# Design review: a nanobody against a DUF6876 protein

The target was a DUF6876 domain-containing protein from Burkholderiales.

Target sequence: MSNSEFDAAMLGQFTGTEHYYRISPSTVITDGCKYLADEAGAYWLMDAIASYLPQFTGREEFISAKLNVTRGSAELALDNGNGKVLDRQHIPFTDFPLPAITLYACWSGDFWFLLLPSEY

Starting nanobody, numbered sequentially rather than by an antibody scheme: EVQLVESGGGLVQPGGSLTLSCAASGSISSFAKTAWYRQAPGKKRELVAGIFKGGLTKYMDSVKGRFTISRDNAKNSVYLQMNSLRAEDTAVYYCAARSSSSPEPGYWGQGTLVTVSS

Here is the predicted structure of the unmutated complex.
């Protein structure tokens, strides 16, 4: 039986988006984020990031969200892209298939977009 | 509510084979990931193998090449083929499933015992 590898290099091939997919009243995701969420079973990550975004509406227009996975647990850290840490969340258990990933959240004027850095 | 029921455990000699089955009462295709965990006496529960909704499989290092996880959506079942069994594979094996909305399993079976002993 073949063992498929989820490859971080495939994420870099998303350089823009054709579609947006709503995940909450305030937040949509791009094609790249949808691919990540589907392949890694990680809509929980999209939801976790989205849960923070309303408190920053009107105060931040760009947020960098970094997930770092260590020994089956993870830390999600949000910063404003200029060295200011906005919040952190410990995730006690995850099977996320990469050791780390960065997502961006951008304010559109009406709602937040989650996107891959390669789509920025 | 979804129930997971394991079967296929038993006593086997080193080098032997077993197939574990996990039957789900609901649609298994709706889970983001289904996995086998095992727990030996005095040890913490460990992830053995998992299969994601899209078919990606992942294995712990010590079982790679010996164990194969597979899924049959029509039968609402997930299987673990265990070959070249060793004494260290002795454990209670659990089927577990999670939605993509959770980083950890929300559904667990009762377990099936695998004993590898000469």
């Amino acid at each position: 039986m073949s063992n498929s590898e989820f490859d971080a290099a495939m994420l870099g091939q998303f350089t823009g988006t054709e579609h947006y997919y709503r995940i909450s009243p305030s937040t949509v995701i791009t094609d790249g984020c949808k691919y990540l969420a589907d392949e890694a079973g990680a809509y929980w990550l999209m939801d976790a990031i989205a849960s923070y975004l309303p408190q920053f509406t009107g105060r931040e227009e760009f947020i960098s969200a970094k997930l770092n996975v260590t020994r089956g647990s993870a830390e999600l850290a949000l910063d404003n892209g200029n060295g200011k840490v906005l919040d952190r969340q410990h995730i006690p258990f995850t099977d996320f298939p990469l050791p780390a990933i960065t997502l961006y959240a951008c304010w559109s004027g009406d709602f937040w977009f989650l996107l891959l850095p390669s789509e920025y | 509510e979804v129930q997971l029921v394991e079967s296929g455990g038993g006593l086997v000699q080193p080098g032997g084979s077993l197939t574990l089955s996990c039957a789900a009462s609901g649609s298994i295709s709706s889970f983001a990931k289904t996995a086998w965990y095992r727990q030996a006496p005095g040890k913490k529960r460990e992830l053995v193998a998992g299969i994601f909704k899209g078919g990606l499989t992942k294995y712990m290092d010590s079982v790679k090449g010996r164990f194969t996880i597979s899924r049959d959506n029509a039968k609402n079942s997930v299987y673990l083929q265990m070959n070249s069994l060793r004494a260290e594979d002795t454990a209670v094996y659990y089927c577990a499933a999670r939605s993509s909305s959770s980083p950890e399993p929300g559904y667990w079976g009762q377990g099936t015992l695998v004993t590898v002993s000469s």

Every structure and change in binding described here was predicted, not measured.

## 1. R98->D

The binder's R98, in CDR3, formed a salt bridge with target D95 and hydrogen-bonded to the target backbone at A40 and G41. The R98->D variant's predicted engagement with the target faded sharply.

The variant could not be placed reliably on the target. Aspartate was probably too short to reach that backbone, and its charge would repel D95.

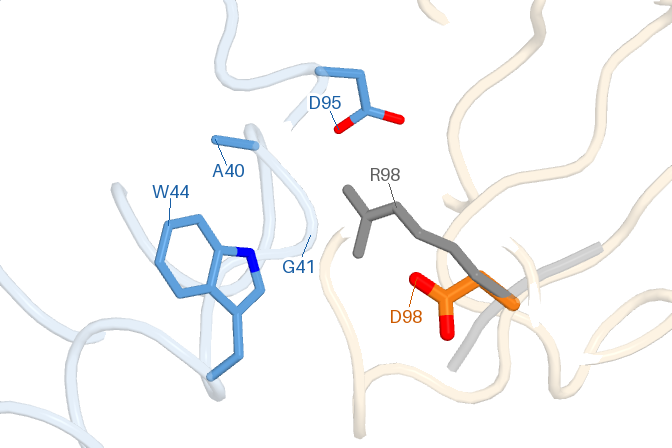
R98->D laid onto the earlier pose, with the old side chain gray, the new one orange, and target A40, G41, W44 and D95 blue. Throughout, dashed lines are the polar contacts of just the one model drawn; some don't hold up in repeat predictions, and the text doesn't count them.

## 2. F52->I

In the binder's CDR2, F52 rested against target A40 and D95. The F52->I edit was predicted to leave the binder far less able to bind the target.

No dependable model of the complex emerged. A branched isoleucine may have been a poor substitute for the ring's flat face.

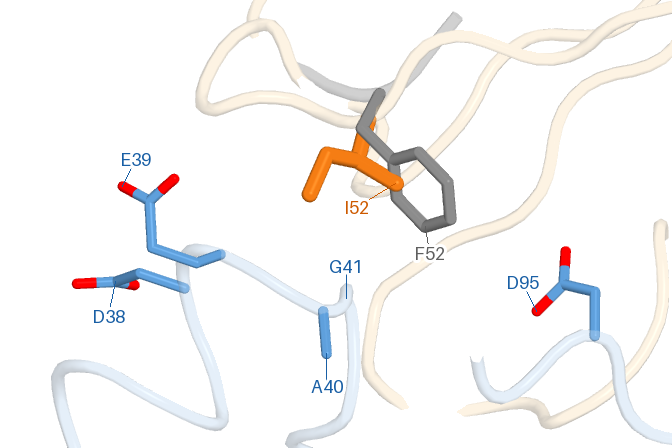
F52->I with target D38, E39, A40, G41 and D95.

## 3. L56->F

The binder's L56, also in CDR2, touched S4 and F6 near the target's N-terminus. Computationally, the binder carrying L56->F bound favorably compared with the running best, and the edit was carried forward.

The new ring kept target F6 and exchanged S4 for E5 and the helix residue E39. Its larger surface likely helped span the gap between the N-terminal loop and that helix.

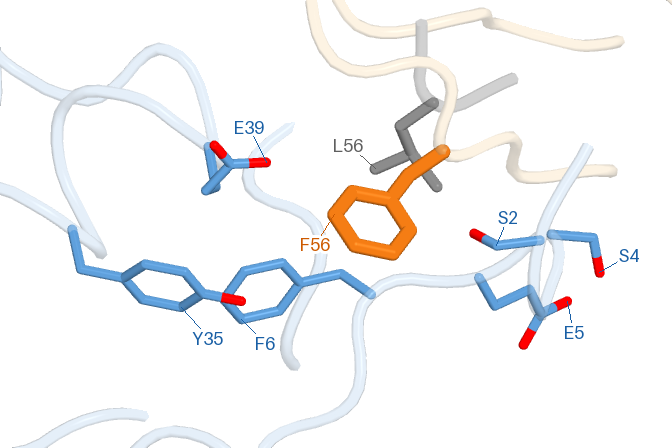
L56->F with target S2, S4, E5, F6, Y35 and E39.

## 4. F52->Y

In the running best, binder F52 lay against target A40 and P97. The F52->Y variant's modelled engagement with the target fell steeply.

Its position on the target was uncertain. Tyrosine adds only a hydroxyl, so the site may have lacked either room or a polar partner at the ring's tip.

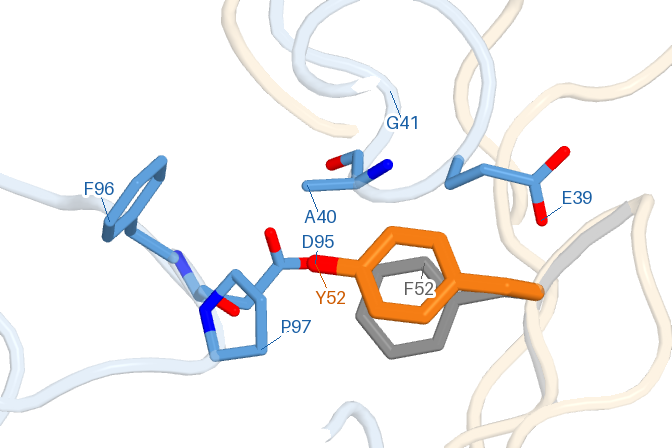
F52->Y laid onto the earlier pose, with target E39, A40, G41, D95, F96 and P97.

## 5. E104->T

The binder's E104, in CDR3, leaned on target F93. The E104->T edit was expected to leave the binder less able to bind.

Threonine still touched F93, so the contacts did not explain the loss.

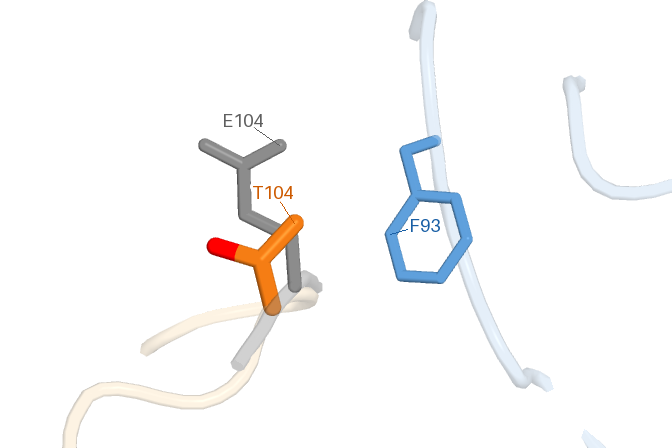
E104->T with target F93.

## 6. K33->T

In CDR1, the binder's K33 lay against target D95 and formed a salt bridge with it. Computationally, the binder carrying K33->T bound far more favorably than the running best, and this edit was kept alongside L56->F.

Threonine stayed against D95 and hydrogen-bonded to it. Binder A32 now touched target G41, binder F52 regained D95, and binder K58 hydrogen-bonded to the D95 backbone, while binder P103 lost target T94. The shorter side chain probably let the neighboring loops settle closer, with binder R98 still balancing the aspartate's charge.

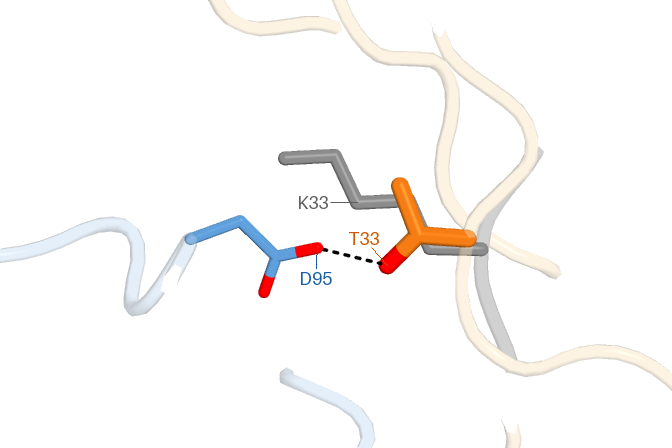
K33->T with target D95.

## 7. P105->A

The binder's P105, in CDR3, sat against target F93. The P105->A variant's engagement with the target was predicted to weaken.

Alanine made no lasting contact, and the binder adopted a different pose. Proline may have supplied both a surface for F93 and the stiffness to hold the loop there.

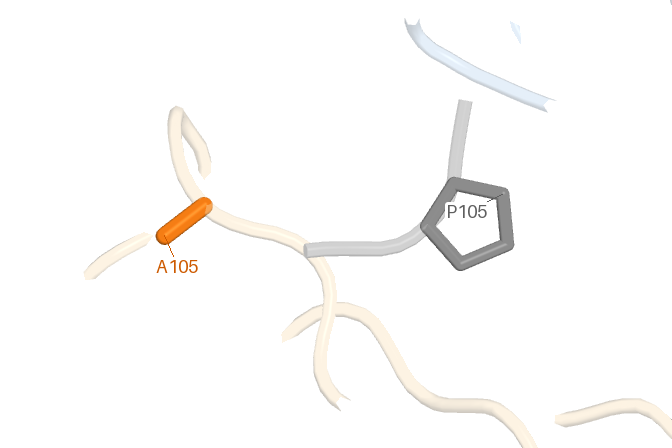
P105->A, with the old binder laid onto the new pose.

## 8. F56->L

The binder's F56 now contacted target E5, F6, E39 and P97. The reversion F56->L was predicted to leave the binder less able to bind the target.

Leucine reached target S4, E5 and F6, but neither E39 nor P97. This suggested that the ring's reach still mattered with T33 in the binder.

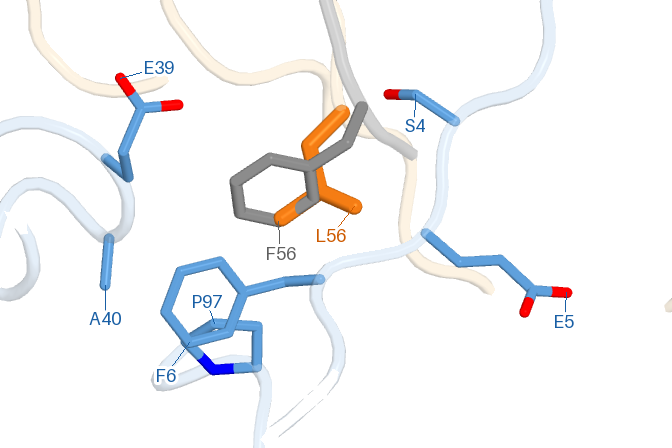
F56->L with target S4, E5, F6, E39, A40 and P97.

## 9. G55->I

The binder's G55, in CDR2, only grazed target S2 and N3. Computationally, the binder carrying G55->I bound very unfavorably compared with the running best.

It docked differently, with the isoleucine against target F93, previously a partner of CDR3. The original arrangement may have depended on glycine's small size or backbone freedom.

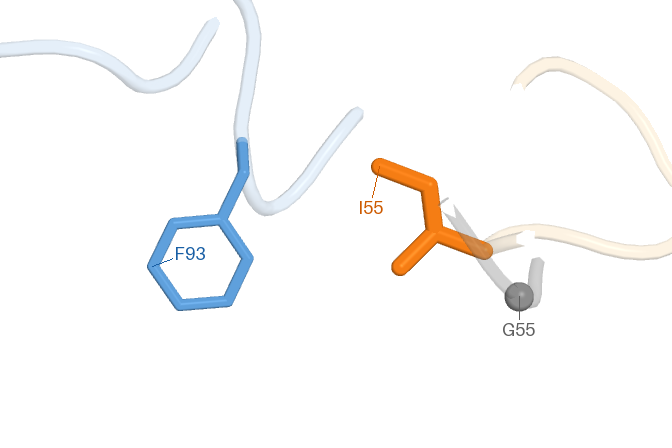
G55->I with target F93, the old binder laid onto the new pose.

## 10. G54->S

The neighboring binder residue, G54, had no consistent contact with the target. The G54->S variant's predicted engagement remained about steady, and the edit was not carried forward.

Serine hydrogen-bonded to target E39. A bond of this kind may only repay the cost of displacing water from both partners.

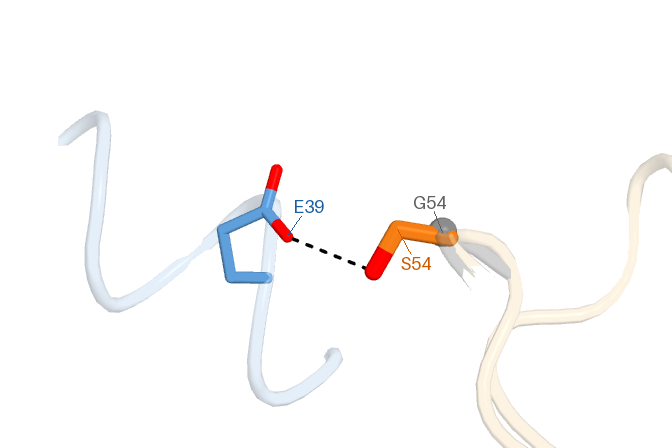
G54->S with target E39.

## 11. A32->L

The binder's A32, in CDR1, was tucked against target G41. The A32->L edit was expected to leave the binder much less able to bind.

Leucine found no stable contact, and the pose shifted. Binder T33 lost its hold on target D95, and binder K58 lost its bond to that residue's backbone. The added bulk likely pried apart a close fit.

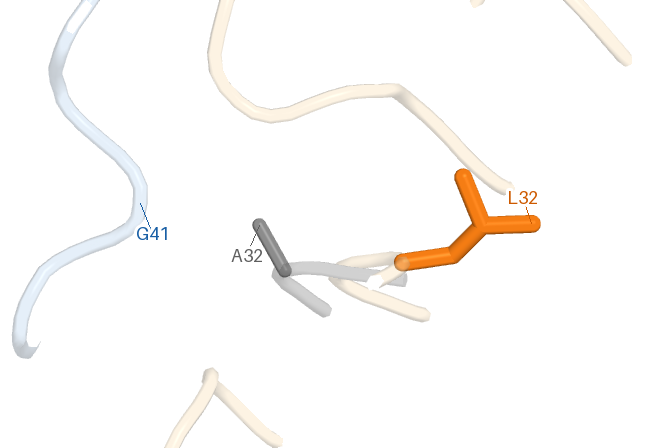
A32->L with target G41.

## 12. P103->D

In CDR3, the binder's P103 nestled against target W44 and I91. Computationally, the binder carrying P103->D bound far less favorably than the running best.

No trustworthy pose was found. Pressing a charge against these hydrophobic residues would be costly, and losing proline may also have loosened the loop.

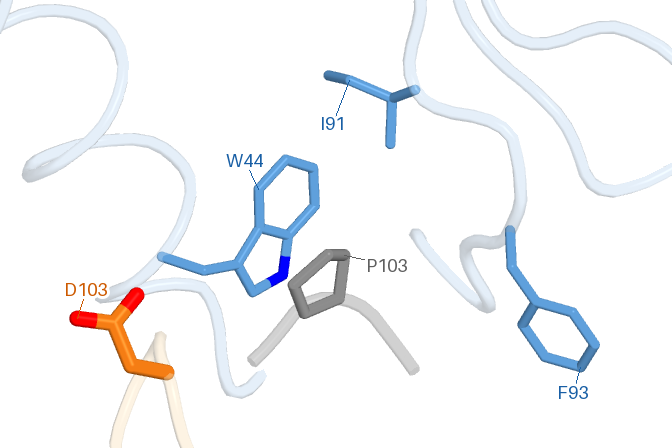
P103->D laid onto the earlier pose, with target W44, I91 and F93.

## 13. P103->N

This design put a neutral amide in place of the same binder proline beside target W44 and I91. The P103->N variant's modelled engagement with the target faded.

Asparagine kept both contacts but probably suited the nonpolar patch less well than proline. The milder predicted loss than with aspartate was consistent with an extra penalty for charge.

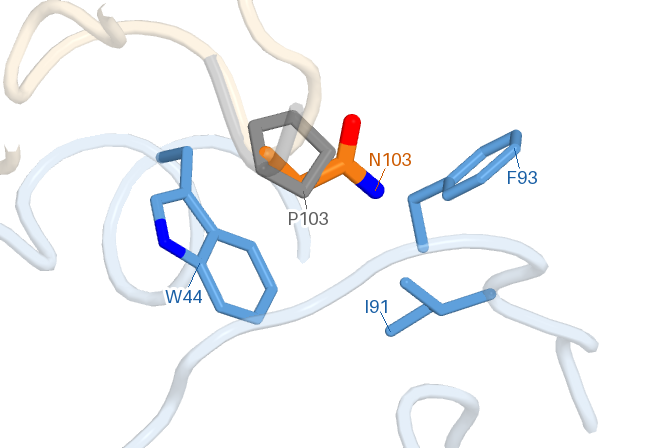
P103->N with target W44, I91 and F93.

## 14. K58->Y

The binder's K58, in CDR2, hydrogen-bonded to the target backbone at D95 and F96. The K58->Y edit was predicted to leave the binder far less able to bind.

The complex could not be modelled with confidence. A rigid ring presumably could not reach those backbone groups as the flexible lysine had.

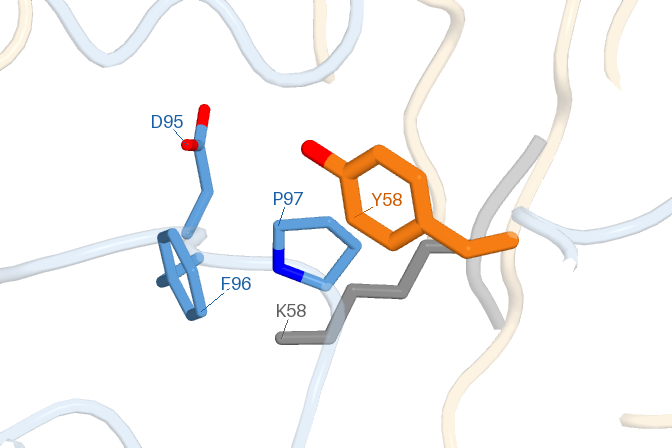
K58->Y laid onto the earlier pose, with target D95, F96 and P97.

## 15. F52->R

The binder's F52 was seated among target A40, D95 and P97. Computationally, the binder carrying F52->R bound much less favorably than the running best.

Arginine merely brushed target E5, F6, E39 and P97. Binder F56 traded target E39 and P97 for N3, and binder T57 lost its backbone hydrogen bond with target S4. Despite the acidic residues nearby, this site seemed to need nonpolar packing more than positive charge.

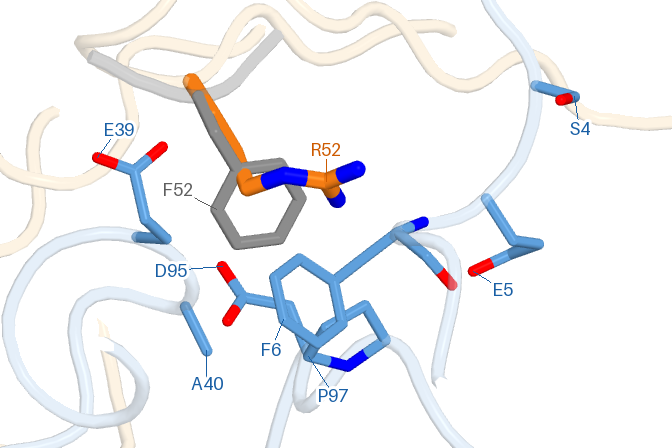
F52->R with target S4, E5, F6, E39, A40, D95 and P97.

## 16. F52->L

Here leucine replaced the binder's F52 ring, which touched target A40, D95 and P97. The F52->L variant's predicted engagement with the target dropped sharply.

Leucine retained only A40. Binder F56 slipped from target E39 to S4, and binder K58 lost its bond to the target's D95 backbone. Taken with isoleucine, tyrosine and arginine, this implied that the site required phenylalanine's particular shape as well as its hydrophobicity.

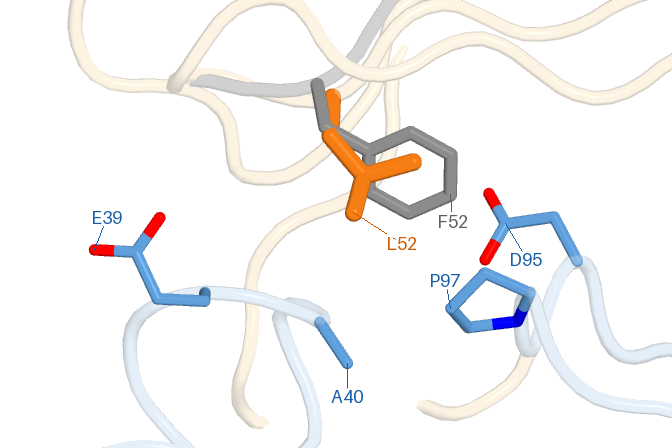
F52->L with target E39, A40, D95 and P97.

## The overall best and what the target wants

The overall best design carried L56->F + K33->T. It was predicted to bind far better than the starting nanobody, and its interface was modelled with confidence.

Final sequence: EVQLVESGGGLVQPGGSLTLSCAASGSISSFATTAWYRQAPGKKRELVAGIFKGGFTKYMDSVKGRFTISRDNAKNSVYLQMNSLRAEDTAVYYCAARSSSSPEPGYWGQGTLVTVSS

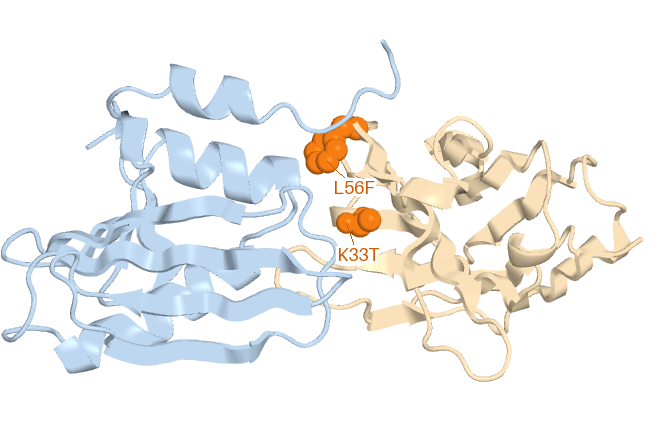
The whole final complex, with the target pale blue, the binder pale orange, and the side chains from L56->F + K33->T as orange spheres.

The predictions favored a binder that surrounded target D95, with a short hydrogen-bonding threonine at 33, an arginine at 98 for the salt bridge, and a lysine at 58 for the backbone. They also favored phenylalanine at binder position 52, against target A40, D95 and P97, and at 56, between target F6 and E39.

In CDR3, they preferred proline at 103 against target W44 and I91, and glutamate at 104 and proline at 105 against target F93. Binder T57 and S100 added backbone hydrogen bonds, while framework Y37 met target F93 and framework K64 paired with target E5, but no edit tested these positions.

The predictions argued against bulk at binder positions 32 and 55, negative charge at 98, polar or acidic residues at 103, tyrosine at 58, and every replacement tried at 52. Overall, they favored a close fit around the target's D95 over an extra salt bridge or an isolated hydrogen bond.